Designing a minibinder against a gammaproteobacterial peptidoglycan-binding domain-containing protein

The target is a peptidoglycan-binding domain-containing protein from Gammaproteobacteria: MQVLRAIVCISFLCLYGVQSNASEKFRVVDSDTQKGVRAYIDRIDVNQKKQRVSITGTDGYVQKDFTCSLLETLVVTPIIHRAYYFSTFECPVSMSTISLKSNKRQVNLVRNAESSFNKGDFGTAALAYSEAAYRLSSLGHHGQEALDLELNAYLAAANYLSVSESTVFDVQQDKRVMSSQLQKAILILQDEKGLKATGKLDFQTLSTMSSKSLPEVLFSPPDKN

The starting binder is: SFKRELKDELVERLEDLLRKGESHKAYEAILDFLDERLLELTKEAKETGDSPEVIEEIAEFYSFRPQVYKILKDFYKSGRIPLREIIRAIREIS

Co-folded model of the target and the binder:
């Protein structure tokens, strides 16, 4: 009688204690191929402090042990941002496999931008690069990839407006920004087209420059040369 | 208004994700919704020969789209991406 009761109590406590301390163990994969995806694992605590707690390897397995408690959030961000959507999870994570969907619209958009640029369709290239940059920043991808797409949009716009590539950028606070030369060319175009004089590659301006619509660069494969 | 319809339809889709415990699909669902509606409006414009009603809907769509993108960007900067708060922000679009 008492030995049985004591055994049940000990087993009960061990089960609860073990679950409260378990490290997160999951694999991050491509949802279509099931192959591992390299991703950053960030934890947002209850005070909204974000900390990188792990990464995944090429096989997609978490490489560094960490825990994630109730009321915390994980952010799984692919290292190659344009290829996959990121995902967020409330902790603790209940699934052993996290599937990241391929960002096919982003891939197609960048391919259309590159193809259009190489063909000399600089208006379409500017639209497609600008959209690709805007979509990445809206997904929380603020790194070098999103910046490079934005700078390529400026380069495409400069080519469209016959601004020398050597004068496309100025440097402010160690960052490359749109030059005053490119800005003035944009203002001239906006005046000629009856657009608001923003001096920016806003969507209305890009739409007048592009030979293709936004749906065309999003949904259609790039034309062959 | 058409913008009100866009807002209500998007919120309904996101509330469905929340009920299913699929909050991790929120950004994909939002971007897919915007892309799907743009494609549909573009086809309708072609089919109607750019009727004034469709042109006005397209204008409202292009007013709505950047407001949604800004919400996604602002929530990422906050260091937290809660679907309930995203839905609330979308409901507040004017």

All structures and binding outcomes here are computed predictions, not measurements.

The first trial makes two substitutions in the binder's second helix, Asp35His and Leu38Glu. Asp35 forms a salt bridge with target Arg135 and touches Phe219, while Leu38 rests on target Leu214 and Pro215. Judged against the starting design, the pair confers greatly diminished predicted binding. No reliable bound arrangement emerges, and neither substitution can be blamed alone. The starting design remains the incumbent, the best so far.

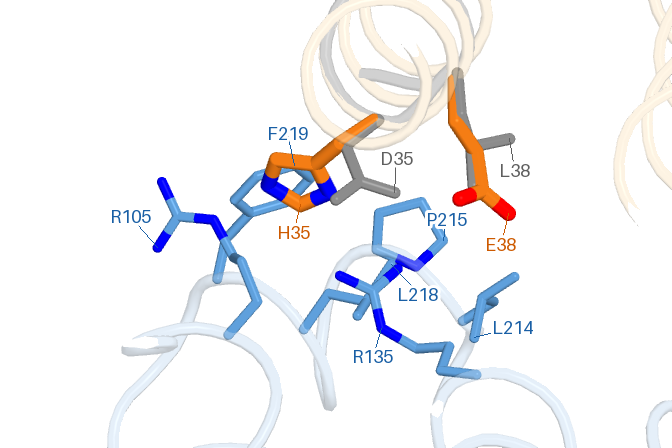
Asp35His and Leu38Glu are overlaid on the earlier pose, with old side chains gray, new ones orange, and target residues, including Arg135, Leu214, Pro215 and Phe219, blue. Here and below, any dashes link polar atoms that lie close in one sampled model; some don't hold up in repeat predictions, and the text doesn't count them.

Ile81Val shortens a binder loop residue that touches target Phe86 and Thr88. The model indicates essentially unaltered binding, so the incumbent stays. Valine reaches only Thr88, suggesting that this residue's contact with Phe86 is dispensable.

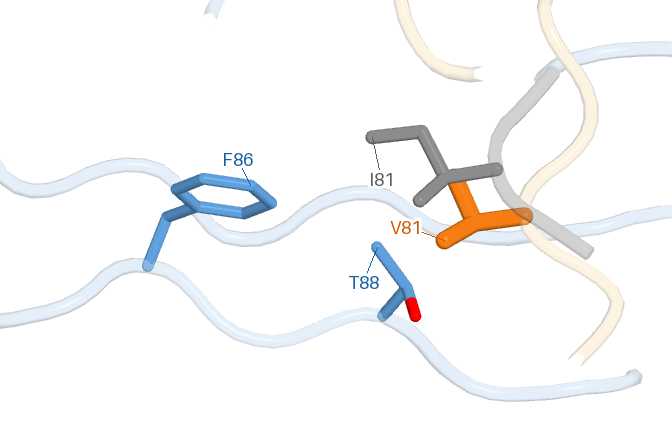
Ile81Val is shown with target Phe86 and Thr88.

Leu38Lys puts a positive charge where leucine meets target Leu214 and Pro215. Its predicted effect is to reduce binding sharply, and it is discarded. The variant cannot be placed on the target with confidence; this nonpolar patch probably accommodates charge poorly.

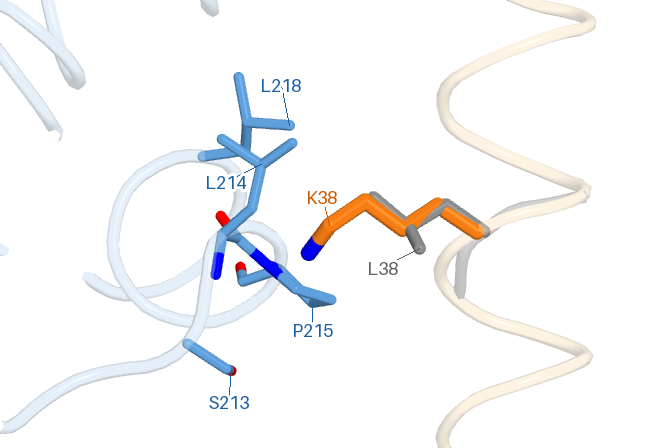
Leu38Lys is overlaid on the earlier pose beside target Leu214 and Pro215.

Asp35Gly removes the side chain that meets target Arg135 and Phe219. It is expected to weaken the complex greatly, so aspartate stays. The bound arrangement is again uncertain. Losing the salt bridge is a plausible cause, and glycine may also loosen the helix.

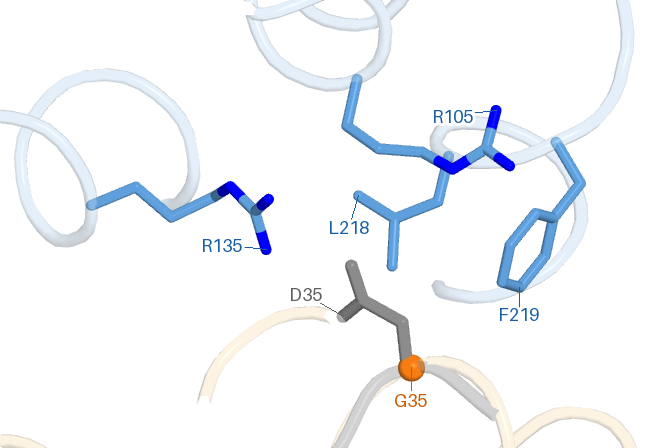
Asp35Gly is overlaid on the earlier pose beside target Arg135 and Phe219.

Ser78Arg, in the binder's third helix, replaces a serine that grazes target Gln48. It probably makes no difference to modelled binding and is not kept. Arginine engages Gln48 no better, while target Leu139 trades contact with binder Leu31 for binder Tyr76.

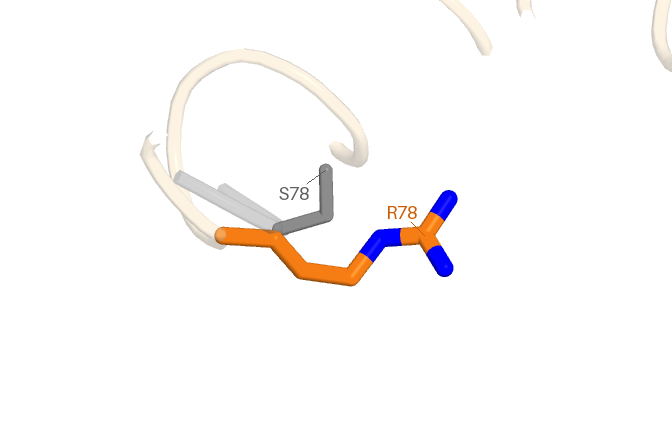
Ser78Arg is shown with no target residue near enough to draw.

The next trial combines Leu31Phe and Thr42Phe in the second helix, where leucine touches target Leu139 and threonine touches target Pro215. Predicted binding is improved, and this variant becomes the incumbent. Both phenylalanines keep the old contacts, with Phe31 adding target Tyr85 and Arg135 and Phe42 adding target Ser213. Binder Tyr76 also reaches target Leu139. The broad rings likely fill the interface better, though this trial cannot divide the credit.

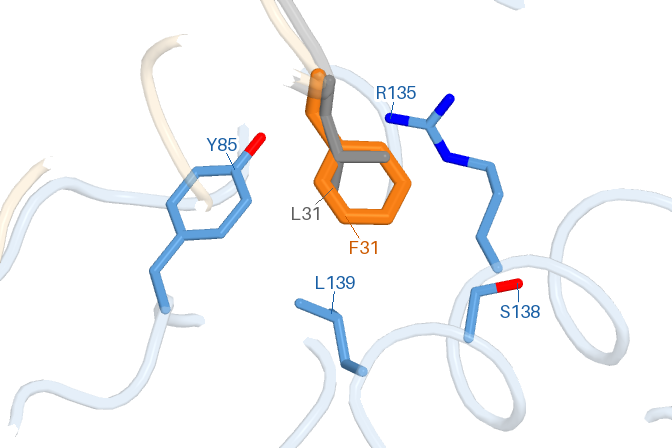
Leu31Phe is shown with target Tyr85, Arg135, Ser138 and Leu139.

Tyr62Ala and Leu72Val shrink two third-helix residues. Tyr62 lies against target Phe203, whereas Leu72 only brushes target Ser138. Judged against the incumbent, the pair confers diminished predicted binding and is dropped. Ala62 has no stable contact, and Val72 remains marginal. Binder Tyr27, Phe31 and Ile81 lose some packing, although binder Lys73 gains some against target Ser138. The missing aromatic ring is a likely cause, but is not tested alone.

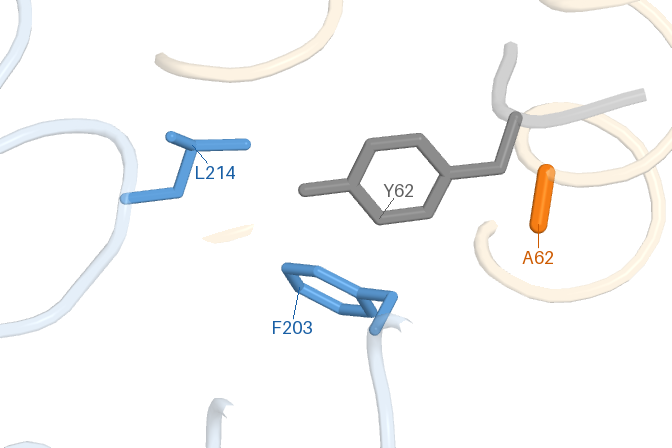
Tyr62Ala is shown with target Phe203 and Leu214.

Phe42Leu replaces the ring lying across target Ser213 and Pro215. The model indicates severely impaired binding, so phenylalanine stays. Leucine retains only Pro215, and a new contact between binder Tyr76 and target His141 does not compensate. Hydrophobicity alone seems insufficient here; the ring's reach and flat face probably matter.

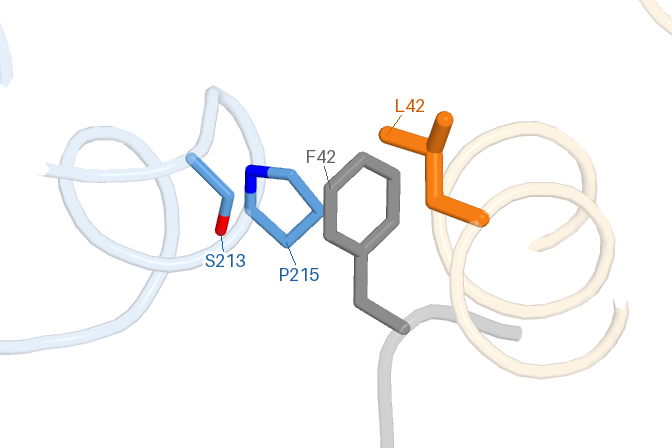
Phe42Leu is shown with target Ser213 and Pro215.

Ile81Val is now tried on the incumbent carrying both phenylalanines, where isoleucine still touches target Phe86 and Thr88. It does essentially nothing to predicted binding and is not adopted. Valine again loses Phe86, while binder Lys73 and Arg80 gain packing against target Ser138 and Gln48, respectively.

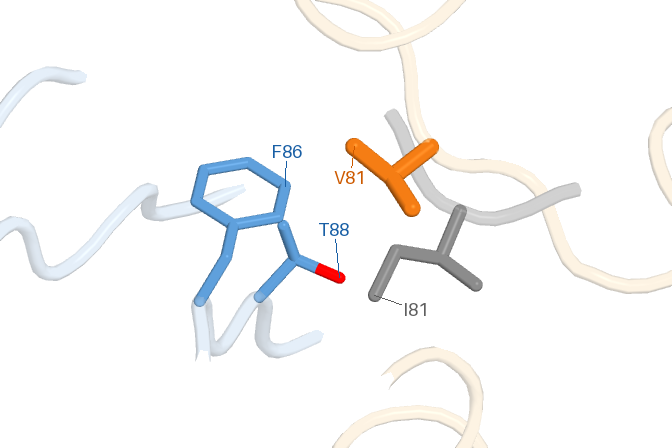
Ile81Val appears beside target Phe86 and Thr88.

Lys73Phe replaces a third-helix lysine that hydrogen-bonds to target Ser137 and, backbone to backbone, to Ser138. It is expected to leave the strength of the complex about unchanged, so lysine stays. Phenylalanine instead rests on target Gly140, and binder Arg80 meets target Gln48. The new packing may offset the lost hydrogen bonds.

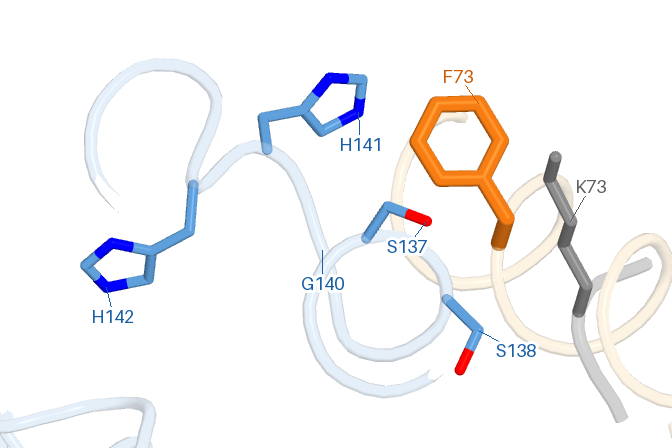
Lys73Phe is shown with target Ser137, Ser138 and Gly140.

Pro82Lys changes a binder loop residue with no persistent target contact. It probably improves binding, according to the model, and joins the incumbent. Lysine only grazes target Thr73, but binder Ile81 now reaches target Ile44 and Val75, and binder Lys77 meets target His142. The benefit may be indirect, with removal of the rigid proline letting the loop settle differently.

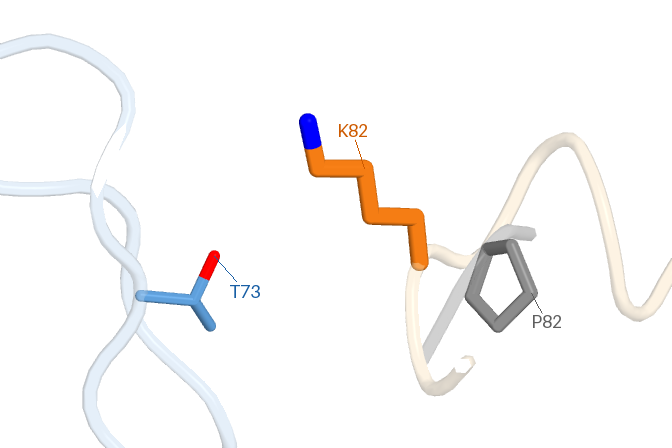
Pro82Lys is shown with target Thr73.

Arg65Phe and Tyr69Ser alter the third helix together. Arg65 forms a salt bridge with target Glu131, though it lies near the like-charged target Arg135. Tyr69 rests against target Tyr134, Arg135 and Ser138. Predicted binding is greatly impaired, and the pair is rejected. Both new residues touch target Tyr134, and Ser69 hydrogen-bonds to target Ser138. These gains probably cannot repay the lost salt bridge and tyrosine packing, whose separate costs are unknown.

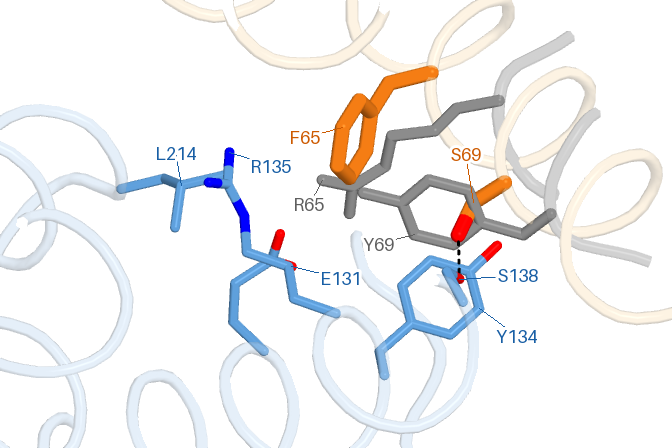
Arg65Phe and Tyr69Ser are shown with target Glu131, Tyr134, Arg135 and Ser138.

Leu39Glu replaces a second-helix leucine that touches target Phe219. Against the incumbent, it confers diminished predicted binding and is set aside. Glutamate still touches Phe219, but a carboxylate is presumably a poorer partner for a nonpolar ring. Binder Lys77 also loses contact with target His142.

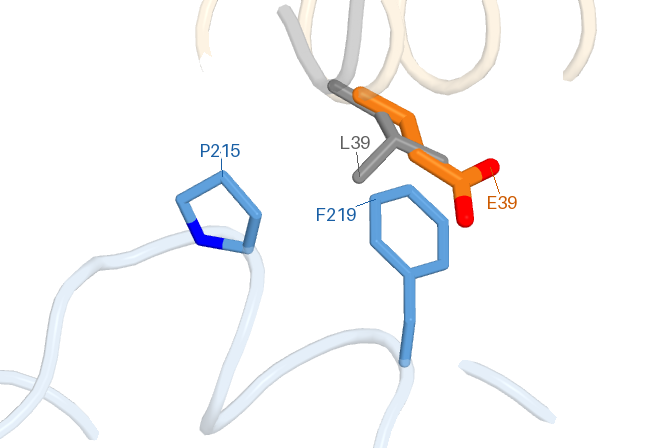
Leu39Glu is shown with target Pro215 and Phe219.

Phe31Lys is next paired with Leu39Glu. Phe31 covers target Tyr85, Arg135 and Leu139, while Leu39 meets target Phe219. The model indicates severely impaired binding, and the incumbent stands. No dependable bound structure results, so contacts cannot explain the loss, although charging both hydrophobic positions plausibly compounds the cost.

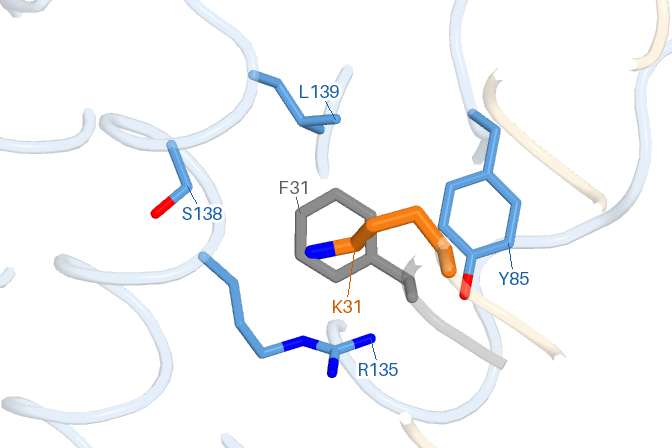
Phe31Lys is overlaid on the earlier pose beside target Tyr85, Arg135 and Leu139.

Pro66Asp replaces a third-helix proline that scarcely reaches target Tyr134. Its predicted effect is to improve binding, and it is carried forward. Aspartate hydrogen-bonds to Tyr134, a likely source of the gain. Removing proline may also relieve strain in the helix.

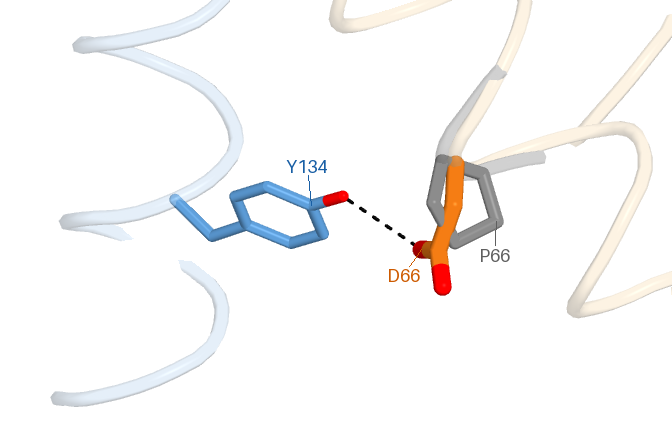
Pro66Asp is shown with target Tyr134.

Phe31Lys alone now removes the ring that contacts target Tyr85, Arg135 and Leu139. It is expected to weaken the complex, so phenylalanine stays. Lysine keeps only Tyr85, and a new salt bridge between binder Asp32 and target Lys101 does not make up the difference. Lost packing and a positive charge near target Arg135 may both contribute.

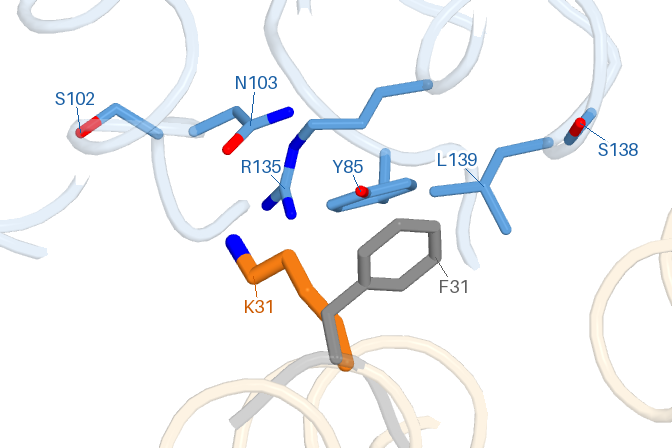
Phe31Lys is shown with target Tyr85, Arg135 and Leu139.

Phe42Leu is then combined with Lys73Met. Phe42 spans target Ser213 and Pro215, while Lys73 hydrogen-bonds to target Ser137 and Ser138 and touches His142. Predicted binding is greatly impaired, and neither substitution is kept. Leu42 again loses Ser213, and Met73 touches target Ser137 and His142 without the hydrogen bonds. New polar contacts elsewhere, including a salt bridge from binder Asp35 to target Arg105, do not rescue the variant. Given its earlier result alone, Phe42Leu could explain much of the loss.

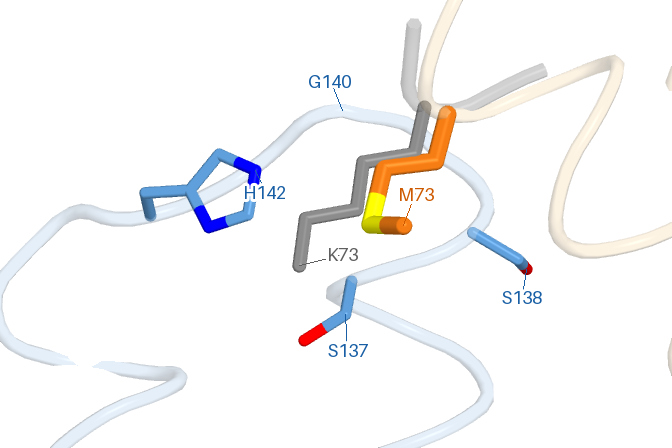
Lys73Met is shown with target Ser137, Ser138, Gly140 and His142.

The best design overall carries Leu31Phe, Thr42Phe, Pro66Asp and Pro82Lys. Its interface is confidently modelled, and it is predicted to bind far better than the starting design. Its sequence is: SFKRELKDELVERLEDLLRKGESHKAYEAIFDFLDERLLELFKEAKETGDSPEVIEEIAEFYSFRDQVYKILKDFYKSGRIKLREIIRAIREIS

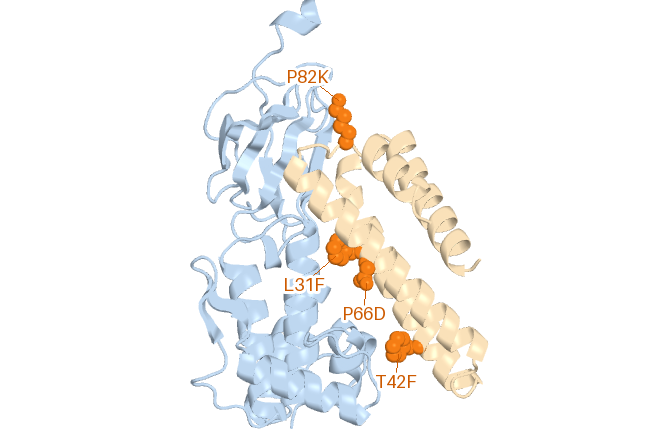
The final complex shows the target in pale blue and the binder in pale orange, with substituted side chains as orange spheres.

For this target, the predictions favor a hydrophobic face on the binder's second helix. Aromatic rings suit position 31, against target Tyr85, Arg135 and Leu139, and position 42, against target Ser213 and Pro215. Leucines suit positions 38 and 39, over target Leu214, Pro215 and Phe219. Amid them, binder Asp35 supplies a negative charge for target Arg135.

On the third helix, they favor aspartate at 66 to hydrogen-bond with target Tyr134. Paired substitutions also support keeping binder Tyr62 against target Phe203, binder Arg65 opposite target Glu131, and binder Tyr69 against target Tyr134 and Arg135. In the binder loop, lysine is preferred to proline at 82, while either isoleucine or valine serves at 81. Phenylalanine at 73 and arginine at 78 offer no predicted gain. The predictions argue against introducing charge at 31, 38 or 39, giving up the aspartate at 35, or trading the ring at 42 for a smaller side chain.